# A helical minibinder against a Bacillus YolD-like protein

The binder covers a surface of a Bacillus YolD-like family protein formed by a helix, a neighbouring strand and adjoining loops. The helix is acidic at one end and largely uncharged at the other.

Target sequence: MLRDRGTIKWTAMMLPEHVARLKHDLAETKKTDKPIIDQQQTEEFESTIAYAMSVNKSLTFSVYNSGNINQLKGFTQYINYEKKMLHIKDLSHETHFIILDDIVGVSYD

Starting binder, 68 residues: QHHNPQEYNLKKLLNVLLSMLRYLVKKYKKKAKKLFKKFKIAIEKALKQGKPEEAIRIQFEYRRKVRQ

The binder's first helix lies against target Met53, Ser54, Tyr81 and Glu82, while its third follows the target helix from Glu43 to Tyr51. All structures and effects on binding here are computed, not measured. Each candidate is made from the baseline, the best design so far, and compared with it.

## 1. L21M, F36Y, R63E

Binder Arg63 forms a salt bridge with target Glu46, while Leu21 and Phe36, in the binder's first and second helices, make no steady contact. What do these replacements do to the interaction?

They are predicted to loosen it greatly, leaving no reliable binding arrangement. The charge reversal may cause repulsion from target Glu46, though its effect is not isolated.

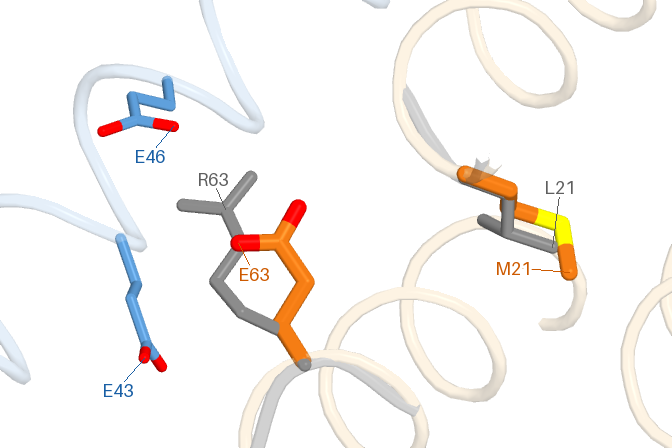
R63E and L21M overlaid on the baseline pose, with old side chains gray, new ones orange, and target Glu43 and Glu46 blue. Only one of the repeated predictions is pictured each time, with dashes for its possible hydrogen bonds; the text counts only contacts that most of the models share.

## 2. L13V, R64E, R67P

Binder Leu13 rests against target Ser54, and both arginines pair with target Glu43. Does this candidate improve recognition?

No, predicted recognition worsens sharply, and the binder's placement becomes uncertain. Removing positive charges beside an acidic patch probably hurts, and proline may distort the helix end.

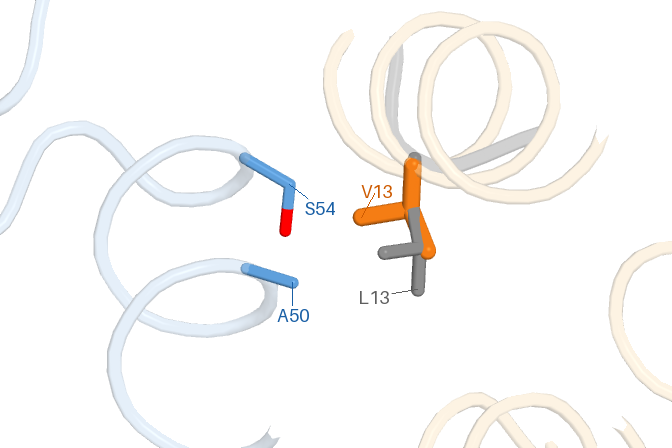
L13V overlaid on the baseline pose, with target Ala50 and Ser54.

## 3. M20W, Y23T, F60K

Binder Met20 touches target Tyr81, binder Tyr23 meets target Tyr81 and Glu82, and binder Phe60 covers target Glu43, Glu46 and Ser47. How would you describe the impact of replacing them?

Positive, the predictions say, and this becomes the baseline. Binder Trp20 reaches target Glu46 as well as Tyr81, while binder Thr23 only grazes the tyrosine's former partners. Binder Lys60 pairs with target Glu44, and the salt bridge from binder Arg64 to target Glu43 gives way to one from binder Arg63. Added packing or positive charge could explain the gain.

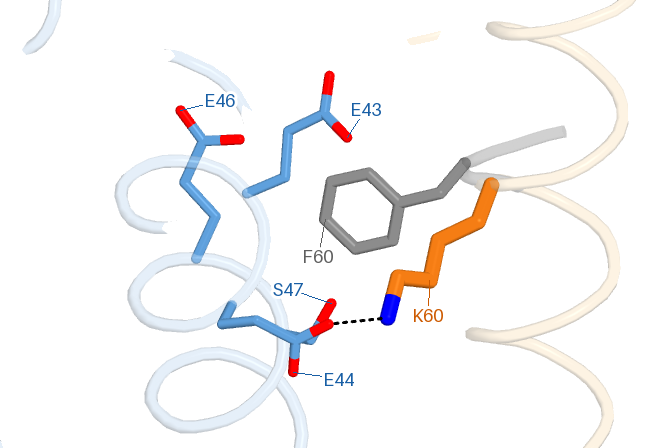
F60K with target Glu43, Glu44, Glu46 and Ser47.

## 4. V16N, K60F, K65L

Binder Val16 nestles among target Met53, Ile79 and Tyr81. Of the binder's lysines, Lys60 pairs with target Glu44 and Lys65 has no steady partner. Would you expect these replacements to help engagement?

No, they should hinder it severely, and no convincing complex emerges. Asparagine may be too polar for the valine's hydrophobic surroundings.

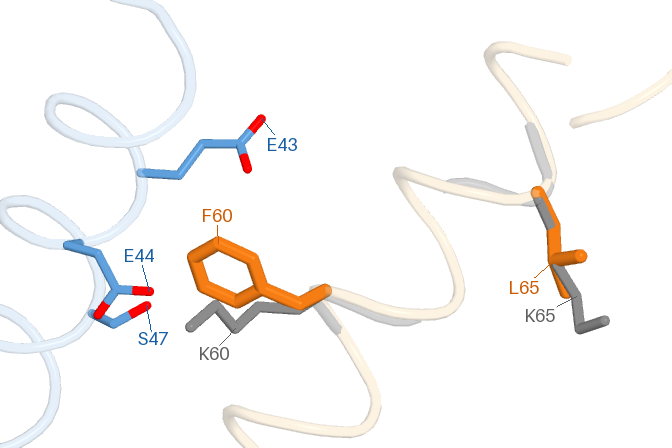
K60F and K65L overlaid on the baseline pose, with target Glu43, Glu44 and Ser47.

## 5. P52V, E53I, K60Y

Early in the binder's third helix, Pro52 and Glu53 lean on target Tyr51; farther along, its Lys60 pairs with target Glu44. Is this candidate likely to reinforce the interaction?

No, it is predicted to undermine it badly, with no dependable pose. Proline may suit both the helix start and the tyrosine ring, but the cause is unresolved.

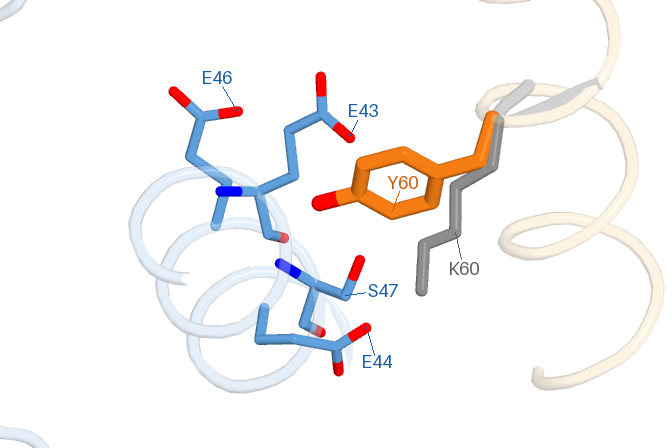
K60Y overlaid on the baseline pose, with target Glu43, Glu44, Glu46 and Ser47.

## 6. L13Y, W20L

Binder Leu13 touches target Ala50 and Ser54, and binder Trp20 spans target Glu46 and Tyr81. What does this pair of replacements do to the interaction?

The modelled interaction loosens greatly, and its geometry is uncertain. Tyrosine could be too bulky so close to the target helix.

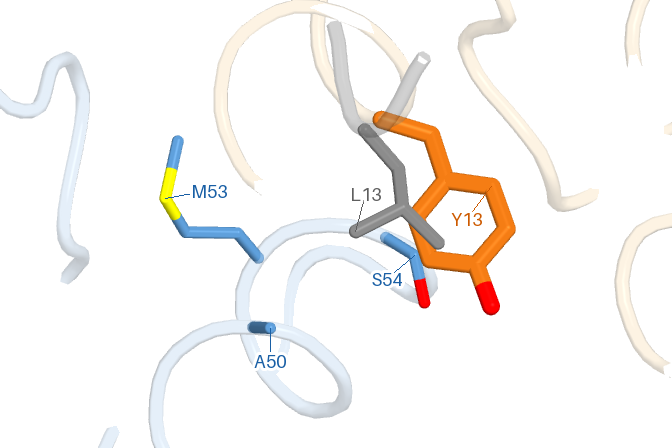
L13Y with target Ala50, Met53 and Ser54.

## 7. W20M, K26Y, K60N

Binder Trp20 contacts target Glu46 and Tyr81, while binder Lys26 and Lys60 pair with target Glu82 and Glu44, respectively. Does replacing them improve recognition?

No, computed recognition is far worse, without a trustworthy pose. Giving up both salt bridges at once is a plausible cause.

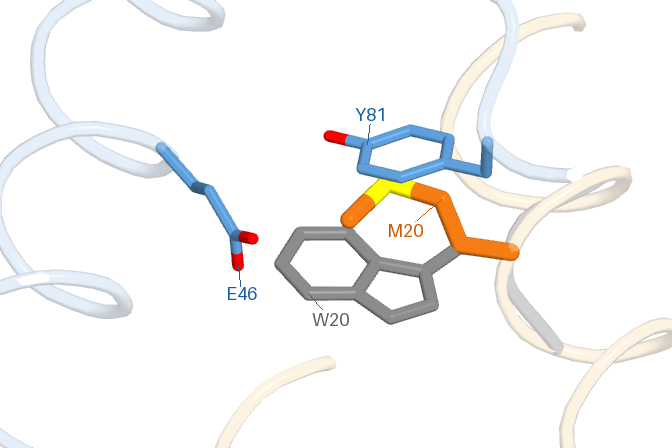
W20M overlaid on the baseline pose, with target Glu46 and Tyr81.

## 8. K12W, L13T, P52Q

Binder Lys12 touches target Met53, binder Leu13 meets target Ala50 and Ser54, and binder Pro52 rests on target Tyr51. What impact does this candidate have on binding?

A strongly negative one is predicted, and the binder cannot be placed reliably. Threonine and glutamine may cover this uncharged stretch less well than their nonpolar predecessors.

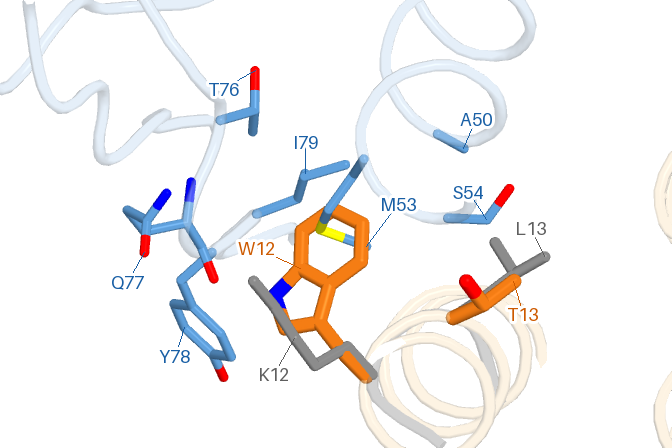
K12W and L13T overlaid on the baseline pose, with target Ala50, Met53, Ser54 and Thr76 through Ile79.

## 9. K12H, P52F, K60A

Binder Lys12, Pro52 and Lys60 contact target Met53, Tyr51 and Glu44, respectively. Would you expect their replacements to help the binder engage?

No, engagement is expected to suffer greatly, with no clear arrangement. Phenylalanine might crowd target Tyr51, although the loss of both lysines could also matter.

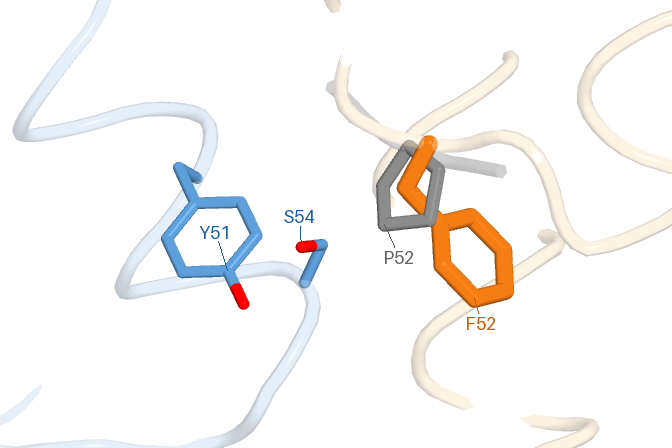
P52F overlaid on the baseline pose, with target Tyr51 and Ser54.

## 10. E53I, I56Q, R67N

Binder Glu53 touches target Tyr51, binder Ile56 sits among target Ser47, Ala50 and Tyr51, and binder Arg67 pairs with target Glu43. Are these replacements likely to reinforce the interaction?

No, the predicted interaction is much weaker and poorly defined. Glutamine probably fits the isoleucine's nonpolar site badly, and a charge pair is removed too.

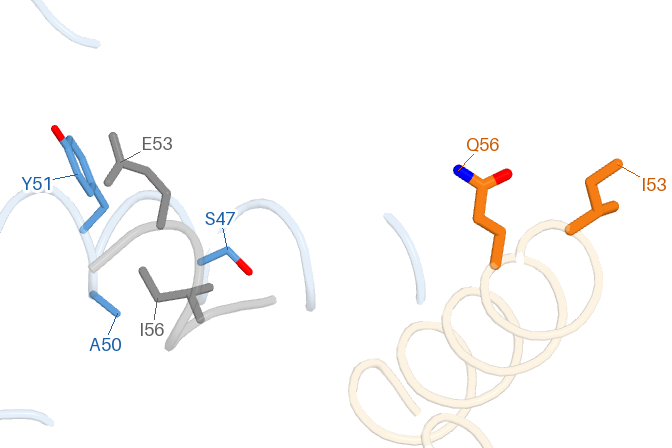
I56Q and E53I overlaid on the baseline pose, with target Ser47, Ala50 and Tyr51.

## 11. V16Q, W20M, K60F

Binder Val16 contacts target Met53, Ile79 and Tyr81; binder Trp20 meets target Glu46 and Tyr81; binder Lys60 pairs with target Glu44. What happens to the interaction?

It loosens greatly in the prediction, with no credible pose. As in candidate 4, a polar amide at binder position 16 is a reasonable suspect.

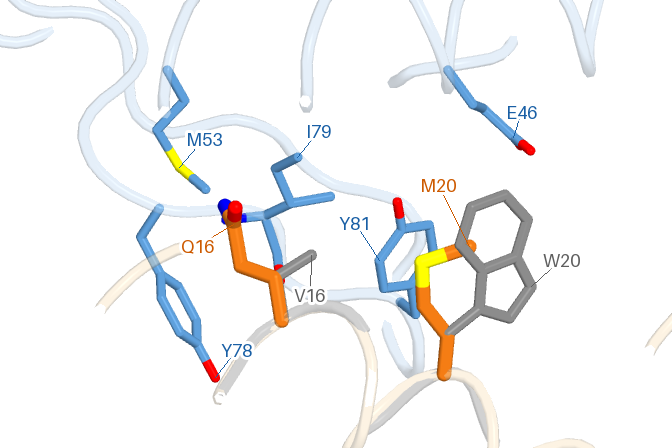
V16Q and W20M overlaid on the baseline pose, with target Glu46, Met53, Tyr78, Ile79 and Tyr81.

## 12. E53K, K60F

Binder Glu53 lies against target Tyr51, and binder Lys60 bridges to target Glu44. Does this pair of replacements improve recognition?

Yes, predicted recognition improves greatly, and both enter the baseline. Binder Lys53 still touches target Tyr51, and binder Phe60 covers target Glu43 and Ser47. Elsewhere, binder Lys12, Leu13 and Val16 gain contacts with target Gln77, Met53 and Tyr78, respectively.

The ring may restore packing while the new lysine suits the target's overall negative charge. K60F also appears in candidates 4 and 11, which suggests that its companions cause those losses.

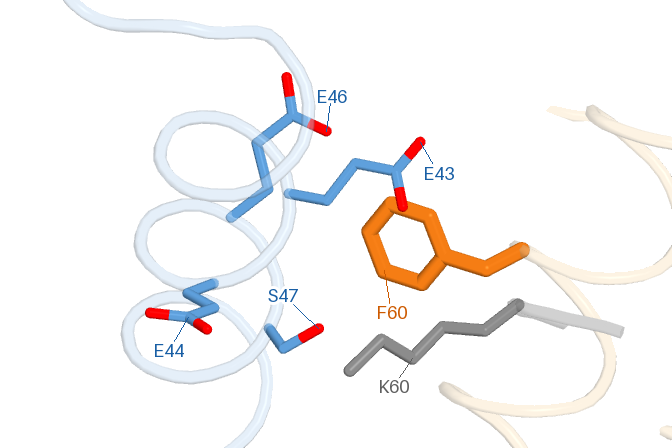
K60F with target Glu43, Glu44, Glu46 and Ser47.

## 13. L10F, V16I, F60E

Binder Leu10 grazes target Ser54; binder Val16 contacts target Met53, Tyr78, Ile79 and Tyr81; binder Phe60 covers target Glu43 and Ser47. How would you describe this candidate's impact?

Strongly negative for predicted binding, and the binder shifts. Its Phe10 has no steady partner, its Ile16 touches target Ala50 and Met53, and its Glu60 hydrogen-bonds to target Ser47. Binder Asn9, Ser19 and Trp20 gain contacts, while its Lys12, Leu13 and Ile56 lose some. Glutamate beside the acidic patch, or extra bulk at binder position 16, may force the shift.

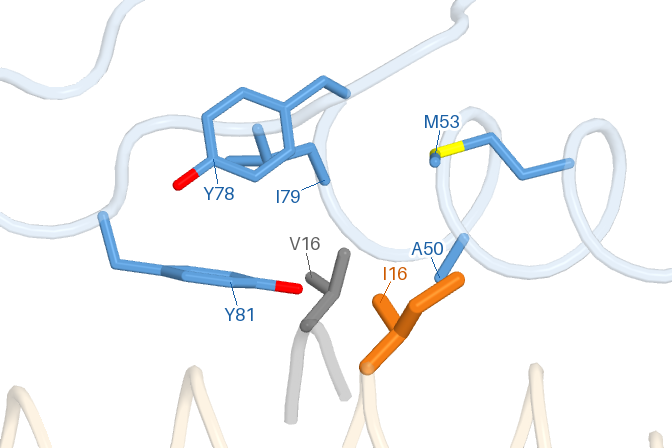
V16I with target Ala50, Met53, Tyr78, Ile79 and Tyr81.

## 14. L13I, K53W, I56T

Binder Leu13 meets target Ala50, Met53 and Ser54. Binder Lys53 and Ile56 share target Tyr51, with the isoleucine also touching target Ser47 and Ala50. Would you expect these replacements to help?

No, they should hinder engagement severely, and no reliable complex results. Threonine offers less hydrophobic surface, and isoleucine's branching may not reproduce the leucine's fit.

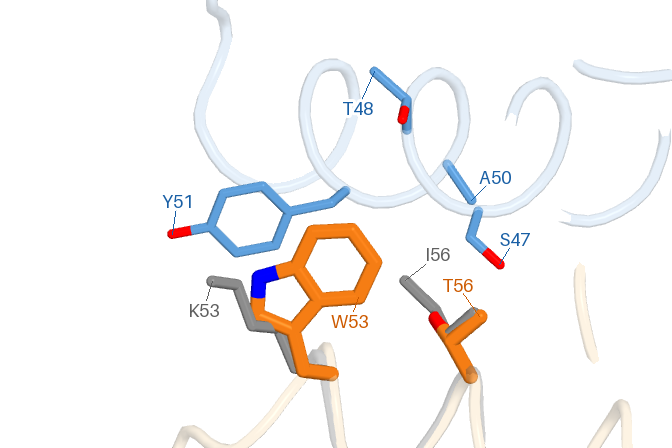
K53W and I56T overlaid on the baseline pose, with target Ser47, Thr48, Ala50 and Tyr51.

## 15. V16Q, W20M, R63K

Binder Val16 sits among target Met53, Tyr78, Ile79 and Tyr81, sharing the last with binder Trp20. Binder Arg63 bridges target Glu43 and Glu46. Is this candidate likely to reinforce the interaction?

No, the modelled interaction is badly undermined, and its pose is doubtful. Polarity at binder position 16 is again suspect, and lysine may not match arginine's reach.

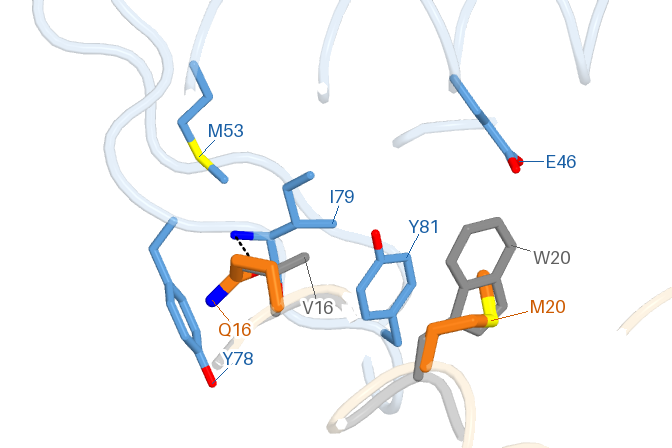
V16Q and W20M with target Glu46, Met53, Tyr78, Ile79 and Tyr81.

## 16. N9D, R64I, R67G

Binder Asn9 touches target Ser54, binder Arg64 once again pairs with target Glu43, and binder Arg67 just brushes target Gln39. What do these replacements do to the interaction?

They are predicted to weaken it greatly, leaving the placement unresolved. Each makes the binder less positive, which probably suits this acidic target poorly, and glycine may fray the helix.

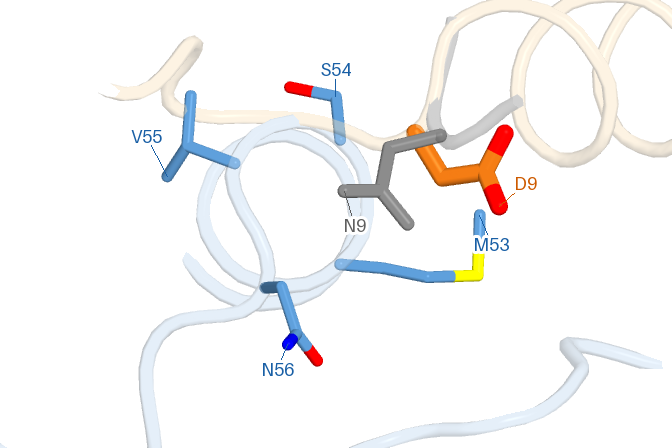
N9D overlaid on the baseline pose, with target Met53, Ser54, Val55 and Asn56.

## 17. N4S, N9Y, W20M

Binder Asn4 lies in a loop without steady target contact, binder Asn9 touches target Ser54, and binder Trp20 rests on target Tyr81. Does this candidate improve recognition?

Yes, predicted recognition improves, and all three replacements are kept. Binder Tyr9 retains target Ser54 and both touches and hydrogen-bonds to target Asn56. Binder Ser4 has no steady partner, and binder Met20 keeps target Tyr81. Binder Lys12 loses target Met53, and binder Arg63 loses its bridge to target Glu43. The tyrosine's longer reach plausibly explains the gain, though it is not tested alone.

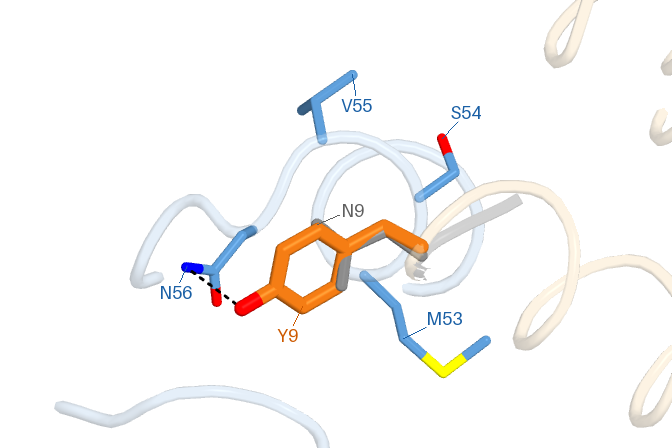
N9Y with target Met53, Ser54, Val55 and Asn56.

## What does this target want from a binder?

Candidate 17 is the best design, with a confidently modelled interface and far better predicted binding than the start. It carries N4S, N9Y, Y23T and E53K, while positions 20 and 60 have returned to their original residues.

Final binder: QHHSPQEYYLKKLLNVLLSMLRTLVKKYKKKAKKLFKKFKIAIEKALKQGKPKEAIRIQFEYRRKVRQ

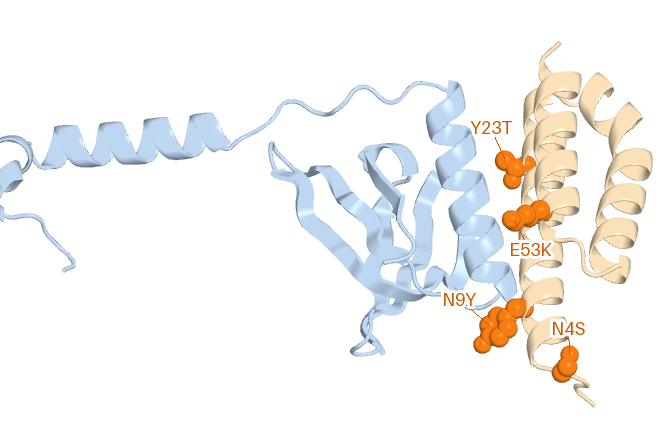
The final complex, with the target pale blue, the binder pale orange and side chains that differ from the start as orange spheres.

The predictions favor a hydrophobic centre: binder Leu13 and Ile56 around target Ala50, compact binder Val16 against target Met53, Tyr78, Ile79 and Tyr81, binder Pro52 on target Tyr51, and binder Phe60 over target Glu43, Glu46 and Ser47. Either methionine or tryptophan at binder position 20 can cover target Tyr81.

Around that centre, they favor hydrogen bonds and positive charge. Binder Tyr9 and Lys12 bond to target Asn56 and Gln77, and binder Lys26, Arg63 and Arg64 pair with target Glu82, Glu46 and Glu43, respectively.

Because the replacements come in groups, the cautions are inferences. The predictions disfavor polar side chains at binder positions 16 and 56, replacing binder Leu13 or Pro52, and putting acidic residues at binder positions 60, 63 or 64, opposite the target's glutamates.